Interviewer: This site on a DUF967 domain protein from Dikarya mixes acidic and basic side chains with aromatic rings and loop backbone. How does a binder repay such polar groups for the water they give up?

The target sequence: MALVPIRAPPTDLTGIAAEEARCTFSRFTADTAWRLGCMLRERLRKASTRPAVVNITLANSDQLLFHAATGPGTGPDNDQWVARKRRAVLRWGSSTWALHNKYKGDELAFAGKFQLGPRGGDYAIHGGGFPVRVKGVEGVVGVIVVSGLTMQEDHEVIVEVIEEYLQKVGSGEIQD

The starting minibinder: HLSPAEKRALRAKFTRIAVSMGDPEHAEWYVTRQAKRYGLDYDLLLAEYEAALAVHDARQARRLQQ

This is the structural model for those sequences.
Amino acid sequence: MALVPIRAPPTDLTGIAAEEARCTFSRFTADTAWRLGCMLRERLRKASTRPAVVNITLANSDQLLFHAATGPGTGPDNDQWVARKRRAVLRWGSSTWALHNKYKGDELAFAGKFQLGPRGGDYAIHGGGFPVRVKGVEGVVGVIVVSGLTMQEDHEVIVEVIEEYLQKVGSGEIQD
Amino acid sequence: HLSPAEKRALRAKFTRIAVSMGDPEHAEWYVTRQAKRYGLDYDLLLAEYEAALAVHDARQARRLQQ
């Protein structure tokens, strides 16, 4: 079985911010989430023999728009990673990969800076949490989470798929 | 107070432990914590872990083909 690797993400904060800015949607609906979720599931299966979870929610209501495992072998710990990554995106407004690189993965320094105390475990700064932003709308409107691969892979697969989605909308291949 | 040789030995130990966890996100948390705890080069330890994980996954893929 020939795997198709996920490209390496940028690690500099400027490059990460530019990547996130390119991933801004014109609209984001339940149909958008379904298409992205299916594309993510397919892409992850081509990238790795490891199973992963894809989760997409609305920011305001936590409404679940998409949740699927890519194959057998995921477990409750993936759901906990999903929740922790989602909370970080909602609270800080950036990808968990951006937070990871800003704090060099030091979760204690992160928790200390924001005075999280015993709730430091409620958040994760591992790649794979990604904010949905829509042109003309202030704030995060949804959260996309991937959990199960390495943090670089969990992050960059979201970027790859959003870029592909947006390109296909722009070309007319996808009507959304 | 750790020598370069002692640091190399700890990085190898923590890499083996991290690969054995079977959960890349938890393993990455573990590697980060050990690097801070023992004053190890974080970027180097993470790179060593990622390389070892890739070897592990390749061996697993070959076993599943048999």
């Amino acid at each position: 079985m020939a795997l198709v690797p996920i490209r390496a993400p940028p690690t500099d904060l400027t490059g990460i911010a530019a990547e996130e800015a390119r991933c801004t949607f014109s609209r984001f609906t339940a149909d958008t989430a379904w298409r992205l979720g299916c594309m993510l599931r397919e892409r992850l299966r081509k990238a790795s023999t490891r199973p992963a979870v894809v989760n997409i929610t609305l920011a305001n209501s936590d409404q679940l728009l998409f949740h699927a495992a890519t194959g057998p072998g995921t477990g409750p710990d993936n759901d906990q990673w999903v929740a922790r990554k989602r909370r970080a995106v909602l609270r800080w407004g950036s990808s968990t990969w951006a937070l990871h690189n800003k704090y060099k993965g030091d979760e204690l320094a992160f928790a200390g800076k924001f005075q999280l105390g015993p709730r430091g475990g409620d958040y994760a700064i591992h790649g794979g949490g990604f904010p949905v932003r829509v042109k003309g709308v202030e704030g995060v409107v949804g959260v996309i989470v991937v959990s199960g691969l390495t943090m670089q892979e969990d992050h960059e697969v979201i970027v790859e798929v959003i870029e592909e989605y947006l390109q296909k909308v722009g070309s007319g291949e996808i009507q959304d | 107070h750790l020598s370069p040789a002692e640091k190399r030995a700890l990085r190898a130990k923590f890499t083996r432990i991290a690969v054995s966890m079977g959960d890349p996100e938890h393993a990455e948390w573990y590697v980060t914590r050990q690097a801070k705890r023992y004053g190890l080069d974080y970027d180097l330890l993470l790179a060593e872990y990622e390389a070892a994980l890739a070897v592990h996954d390749a061996r697993q893929a070959r076993r599943l083909q048999q």

Designer: Generally, with matching charges and hydrogen bonds. Here, every structure and outcome is a prediction, with nothing measured.

Interviewer: Do glutamate 50 to phenylalanine and aspartate 57 to tryptophan, in the binder's third helix, strengthen binding?

Designer: The starting design has no reliable placement on the target, so its residues' contacts are unknown. And no, predicted binding gets weaker. The mutant has no clear placement either, so the start remains the current lead.

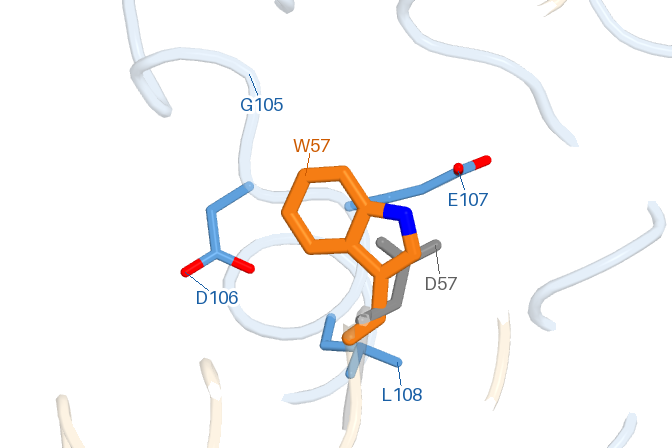
Aspartate 57 to tryptophan, with the old side chain gray, the new one orange, and target Gly105, Asp106, Glu107 and Leu108 blue. In every panel, a dashed line is a polar contact in that particular model; the discussion ignores those that don't recur across predictions.

Interviewer: Gain, loss or no change from tyrosine 42 to lysine, in the same helix?

Designer: A predicted loss, with no dependable contacts to explain it.

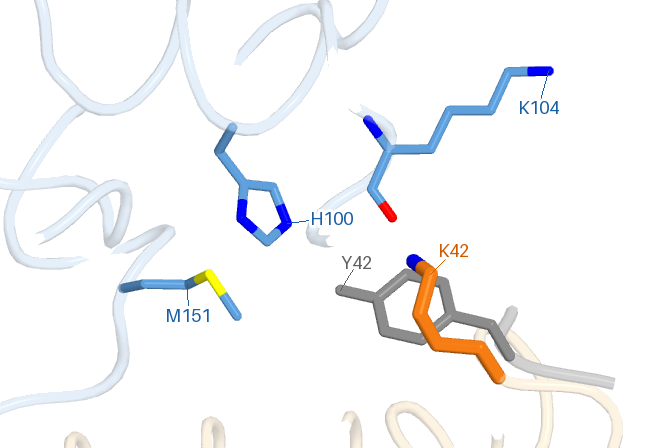
Tyrosine 42 to lysine, with target His100, Lys104 and Met151.

Interviewer: In the second helix, is glutamate 25 to tryptophan with threonine 32 to leucine an improvement or a regression?

Designer: A modelled regression. The added hydrophobic bulk yields no settled interface.

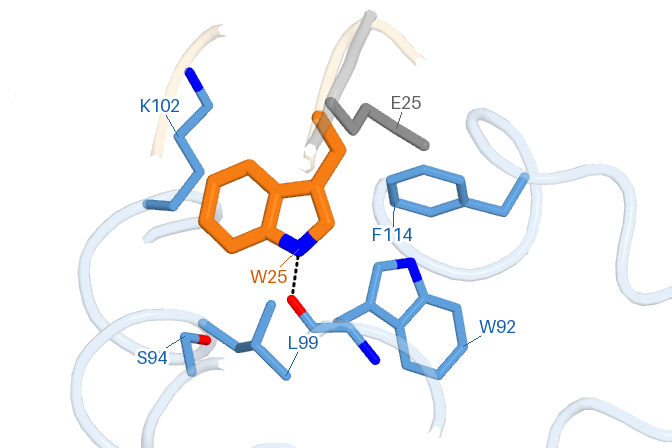
Glutamate 25 to tryptophan, with target Trp92, Leu99 and Phe114.

Interviewer: Can I order leucine 53 to methionine, in the third helix, without losing binding?

Designer: No, binding is expected to drop. The docking stays too uncertain to say why.

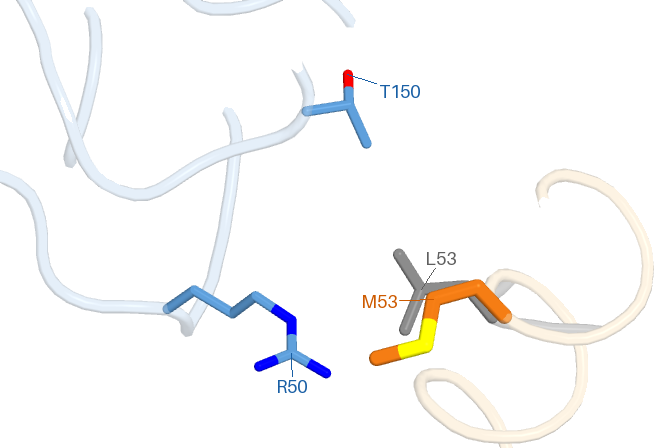
Leucine 53 to methionine, with target Arg50 and Thr150.

Interviewer: Evaluate glutamate 25 to valine with glutamate 28 to glutamine.

Designer: Computed affinity decreases. The second helix sheds two negative charges and still finds no definite site.

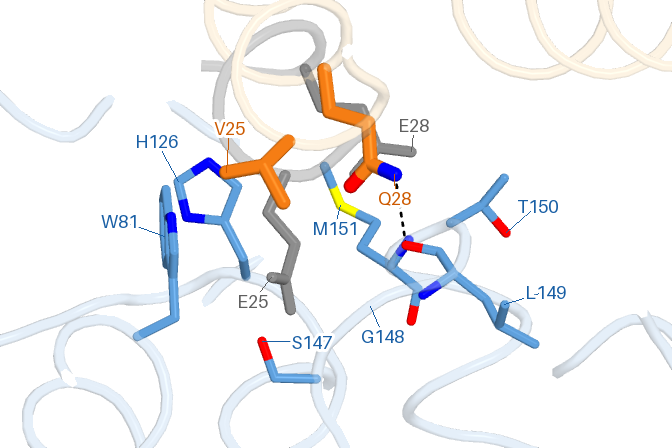
Glutamate 25 to valine and glutamate 28 to glutamine, with target Trp81, Ser147 and Met151.

Interviewer: Does proline 24 to glutamate with arginine 33 to glutamate favour binding or disfavour it?

Designer: Disfavours it, in the prediction. Making that helix more acidic leaves the placement unresolved too.

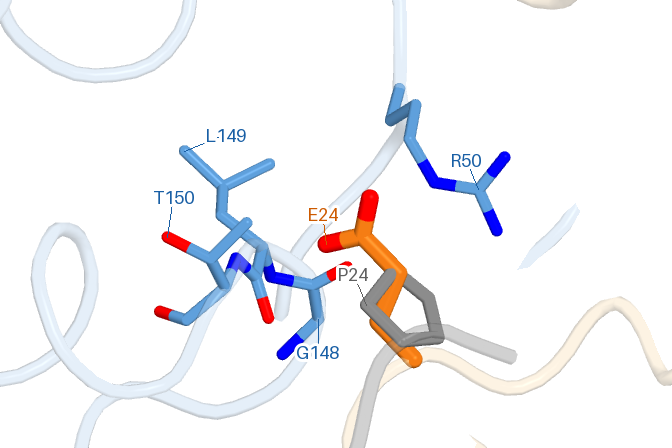
Proline 24 to glutamate, with target Arg50, Gly148, Leu149 and Thr150.

Interviewer: Do glutamate 25 to alanine and aspartate 57 to asparagine strengthen binding?

Designer: No, modelled binding weakens. Two carboxylates go, but there are no trustworthy contacts to interpret.

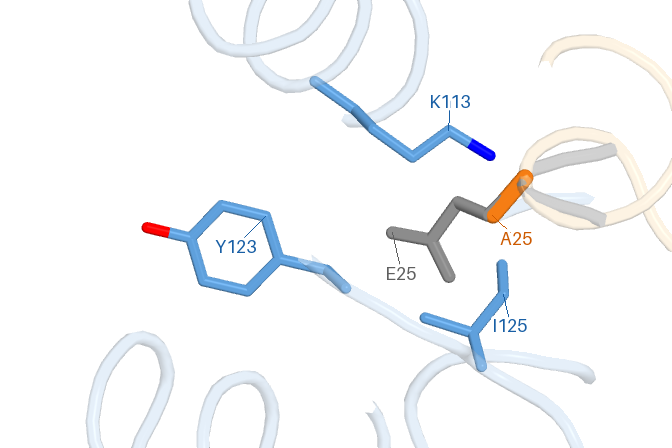
Glutamate 25 to alanine, with target Lys113, Tyr123 and Ile125.

Interviewer: Gain, loss or no change from tryptophan 29 to glutamine, in the second helix, with glutamate 50 to arginine?

Designer: A predicted gain, and this mutant becomes the current lead. The binder now has a defined position. Its Gln29 hydrogen-bonds to target Glu107 and rests against target His126, while its Arg50 lies along target Gln152 and hydrogen-bonds to it. A small amide may suit this polar spot better than a bulky indole, but either substitution could be responsible.

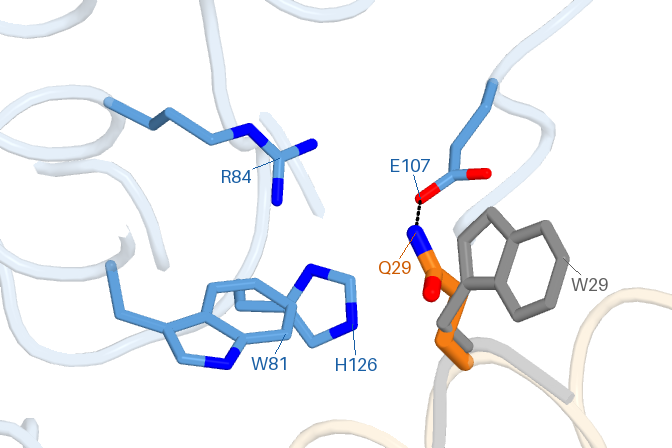
Tryptophan 29 to glutamine, with target Trp81, Glu107 and His126.

Interviewer: Next come histidine 26 to asparagine and aspartate 57 to glutamate. Binder His26, in the second helix, leans on target Asp77 and Trp81, and binder Asp57 forms a salt bridge with target Arg50. Improvement or regression?

Designer: A computed regression, and the placement becomes uncertain. Losing the ring or lengthening the acid could each spoil the fit.

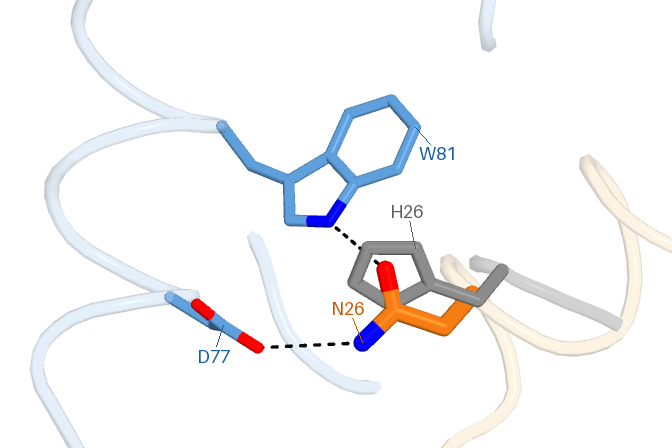
Histidine 26 to asparagine, with target Asp77 and Trp81.

Interviewer: Can I safely order lysine 36 to tyrosine? That second-helix lysine sits against target Asp106 in a salt bridge.

Designer: Yes, binding is predicted to improve, and the current lead takes it on. Binder Tyr36 still touches target Asp106 and hydrogen-bonds to the backbone of target Lys104, while binder Gln29 gains contact with target Trp81. A rigid ring with a hydroxyl may hold this loop better than a flexible charge does.

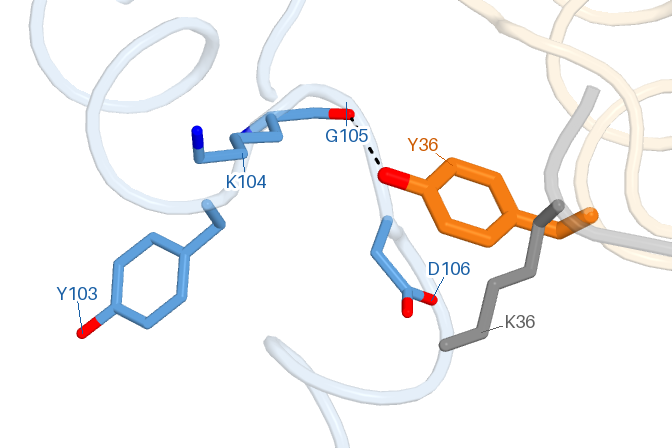
Lysine 36 to tyrosine, with target Tyr103, Lys104, Gly105 and Asp106.

Interviewer: Evaluate glutamate 28 to glutamine with threonine 32 to valine. The glutamate contacts target Thr150 and Met151, hydrogen-bonding to the latter's backbone, and the threonine touches target Gly105.

Designer: Predicted affinity decreases sharply, and no reliable arrangement remains. Both substitutions roughly preserve shape, so polarity probably matters. A carboxylate generally accepts a backbone hydrogen bond more strongly than an amide does, though the threonine's lost hydroxyl may also count.

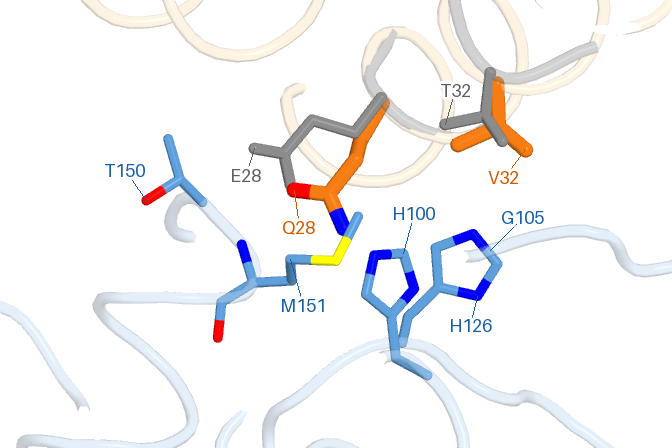
Glutamate 28 to glutamine and threonine 32 to valine, with target Gly105, Thr150 and Met151.

Interviewer: Does arginine 33 to leucine with leucine 53 to alanine favour binding? Binder Arg33 forms a salt bridge with target Glu107, while binder Leu53 only grazes target Arg50 and Thr150.

Designer: It strongly disfavours modelled binding, leaving the docking unclear. I suspect the lost salt bridge, although shrinking the leucine could contribute.

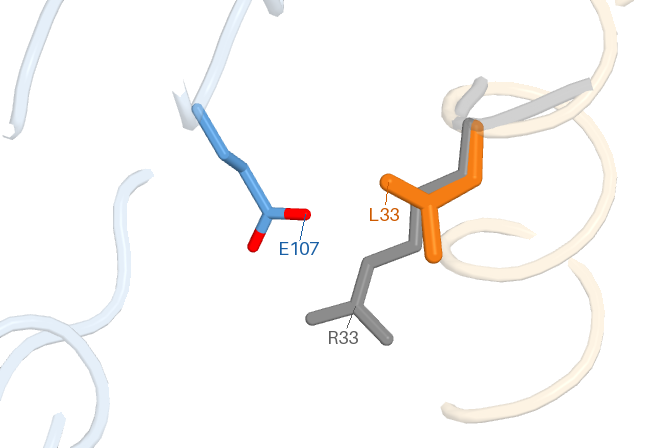
Arginine 33 to leucine, with target Glu107.

Interviewer: Do aspartate 23 to histidine and valine 31 to leucine strengthen binding? The aspartate, in a binder loop, lies near target Asp77. The valine, in the second helix, has no consistent target contact.

Designer: Yes, predicted binding strengthens greatly, and both join the current lead. Binder His23 just brushes target Asp77, Asn78 and Trp81, and binder Leu31 finds no steady partner. Binder His26 gains hydrogen bonds to target Asp77 and Trp81, while binder Thr32 loses touch with target Gly105. Relieving repulsion between two acids plausibly lets this region settle, though the leucine may help from within the binder.

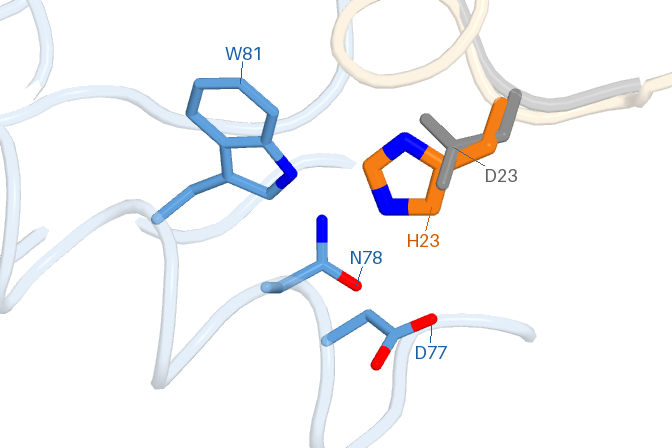
Aspartate 23 to histidine, with target Asp77, Asn78 and Trp81.

Interviewer: Gain, loss or no change from tyrosine 38 to leucine, at a second-helix position without lasting target contact?

Designer: No real change is predicted. The leucine doesn't engage the target either, and the current lead stands.

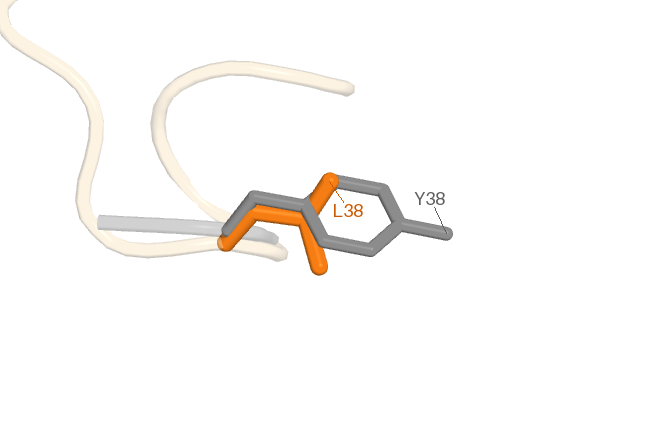
Tyrosine 38 to leucine, with no target residue near enough to draw.

Interviewer: Is tyrosine 30 to phenylalanine, in the same helix and also without regular contact, an improvement or a regression?

Designer: Neither; its computed binding is on par, and it isn't kept. The ring gains no partner, and the hydroxyl seems dispensable.

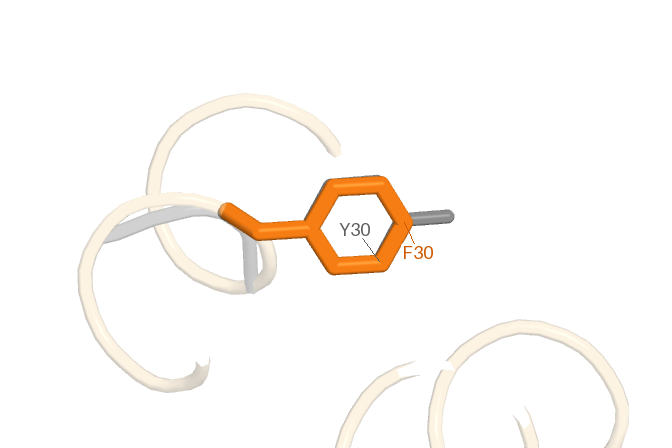
Tyrosine 30 to phenylalanine, with no target residue within drawing range.

Interviewer: Can I order glutamate 6 to glutamine with lysine 13 to arginine without worry? Neither first-helix residue holds onto the target.

Designer: Yes, binding is expected to hold steady, so the current lead stays. Both positions remain unengaged, and a new contact between binder Tyr42 and target Gly105 brings no evident benefit.

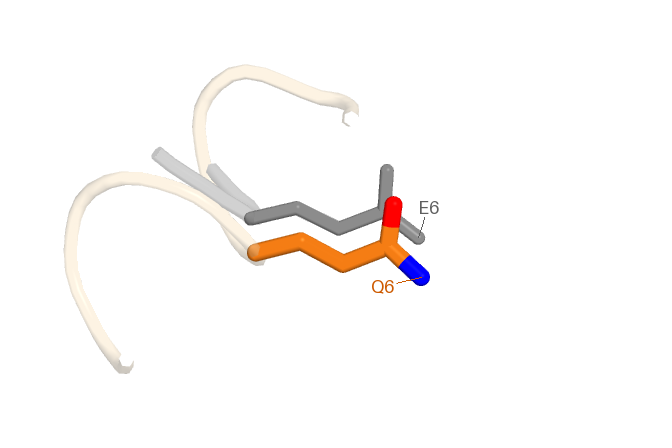
Glutamate 6 to glutamine, with no target residue close enough to show.

Interviewer: Evaluate proline 24 to aspartate with glutamine 29 to histidine. The proline nestles against target Arg50, Gly148, Leu149 and Thr150. The glutamine contacts target Trp81 and His126 and hydrogen-bonds to target Glu107.

Designer: Modelled affinity falls steeply, and the binder loses its defined position. Aspartate may put charge where a compact nonpolar ring fits, or histidine may miss the glutamine's hydrogen bond. The effects can't be separated.

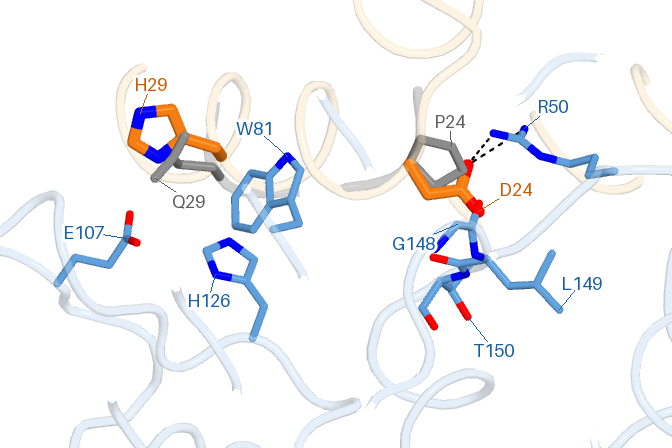
Proline 24 to aspartate and glutamine 29 to histidine, with target Arg50, Trp81, Glu107 and Leu149.

Interviewer: Which design comes out best?

Designer: The one combining aspartate 23 to histidine, tryptophan 29 to glutamine, valine 31 to leucine, lysine 36 to tyrosine and glutamate 50 to arginine. It is predicted to bind far better than the start, through a confidently modelled interface.

Its sequence: HLSPAEKRALRAKFTRIAVSMGHPEHAEQYLTRQAYRYGLDYDLLLAEYRAALAVHDARQARRLQQ

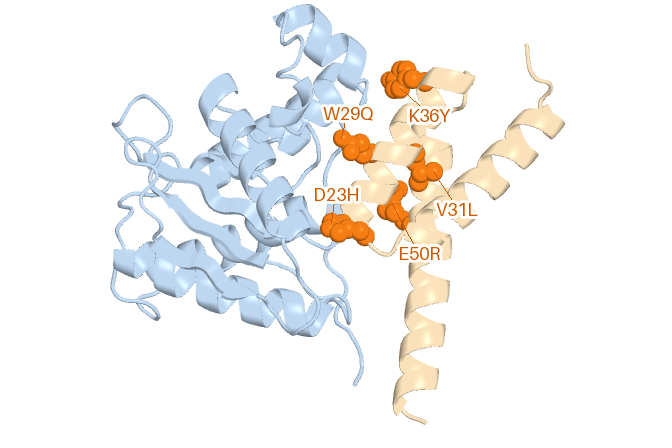
The final complex, target pale blue and binder pale orange, with side chains that differ from the start as orange spheres.

Interviewer: So what does this target want from a binder?

Designer: The predictions favour a largely polar face on the second helix. It begins with compact Pro24 against the target loop around Leu149. Binder Glu25 pairs with target Lys85 and hydrogen-bonds to target Ser147 and the Gly148 backbone, despite lying near target Asp154. Binder His26 offers a hydrogen-bonding ring to target Asp77 and Trp81, and binder Glu28 a carboxylate to the backbone of target Met151.

Further along, an amide at binder position 29 and a positive charge at 33 share target Glu107, and a tyrosine at 36 reaches the target's Lys104 loop. From the third helix, binder Tyr42, Arg50 and Asp57 meet target Lys104, Gln152 and Arg50, respectively.

The predictions argue against an acid facing target Asp77, and against disturbing these polar pairings, even with similar side chains, although that evidence comes from paired substitutions. They leave more freedom at binder positions 6, 13, 30 and 38.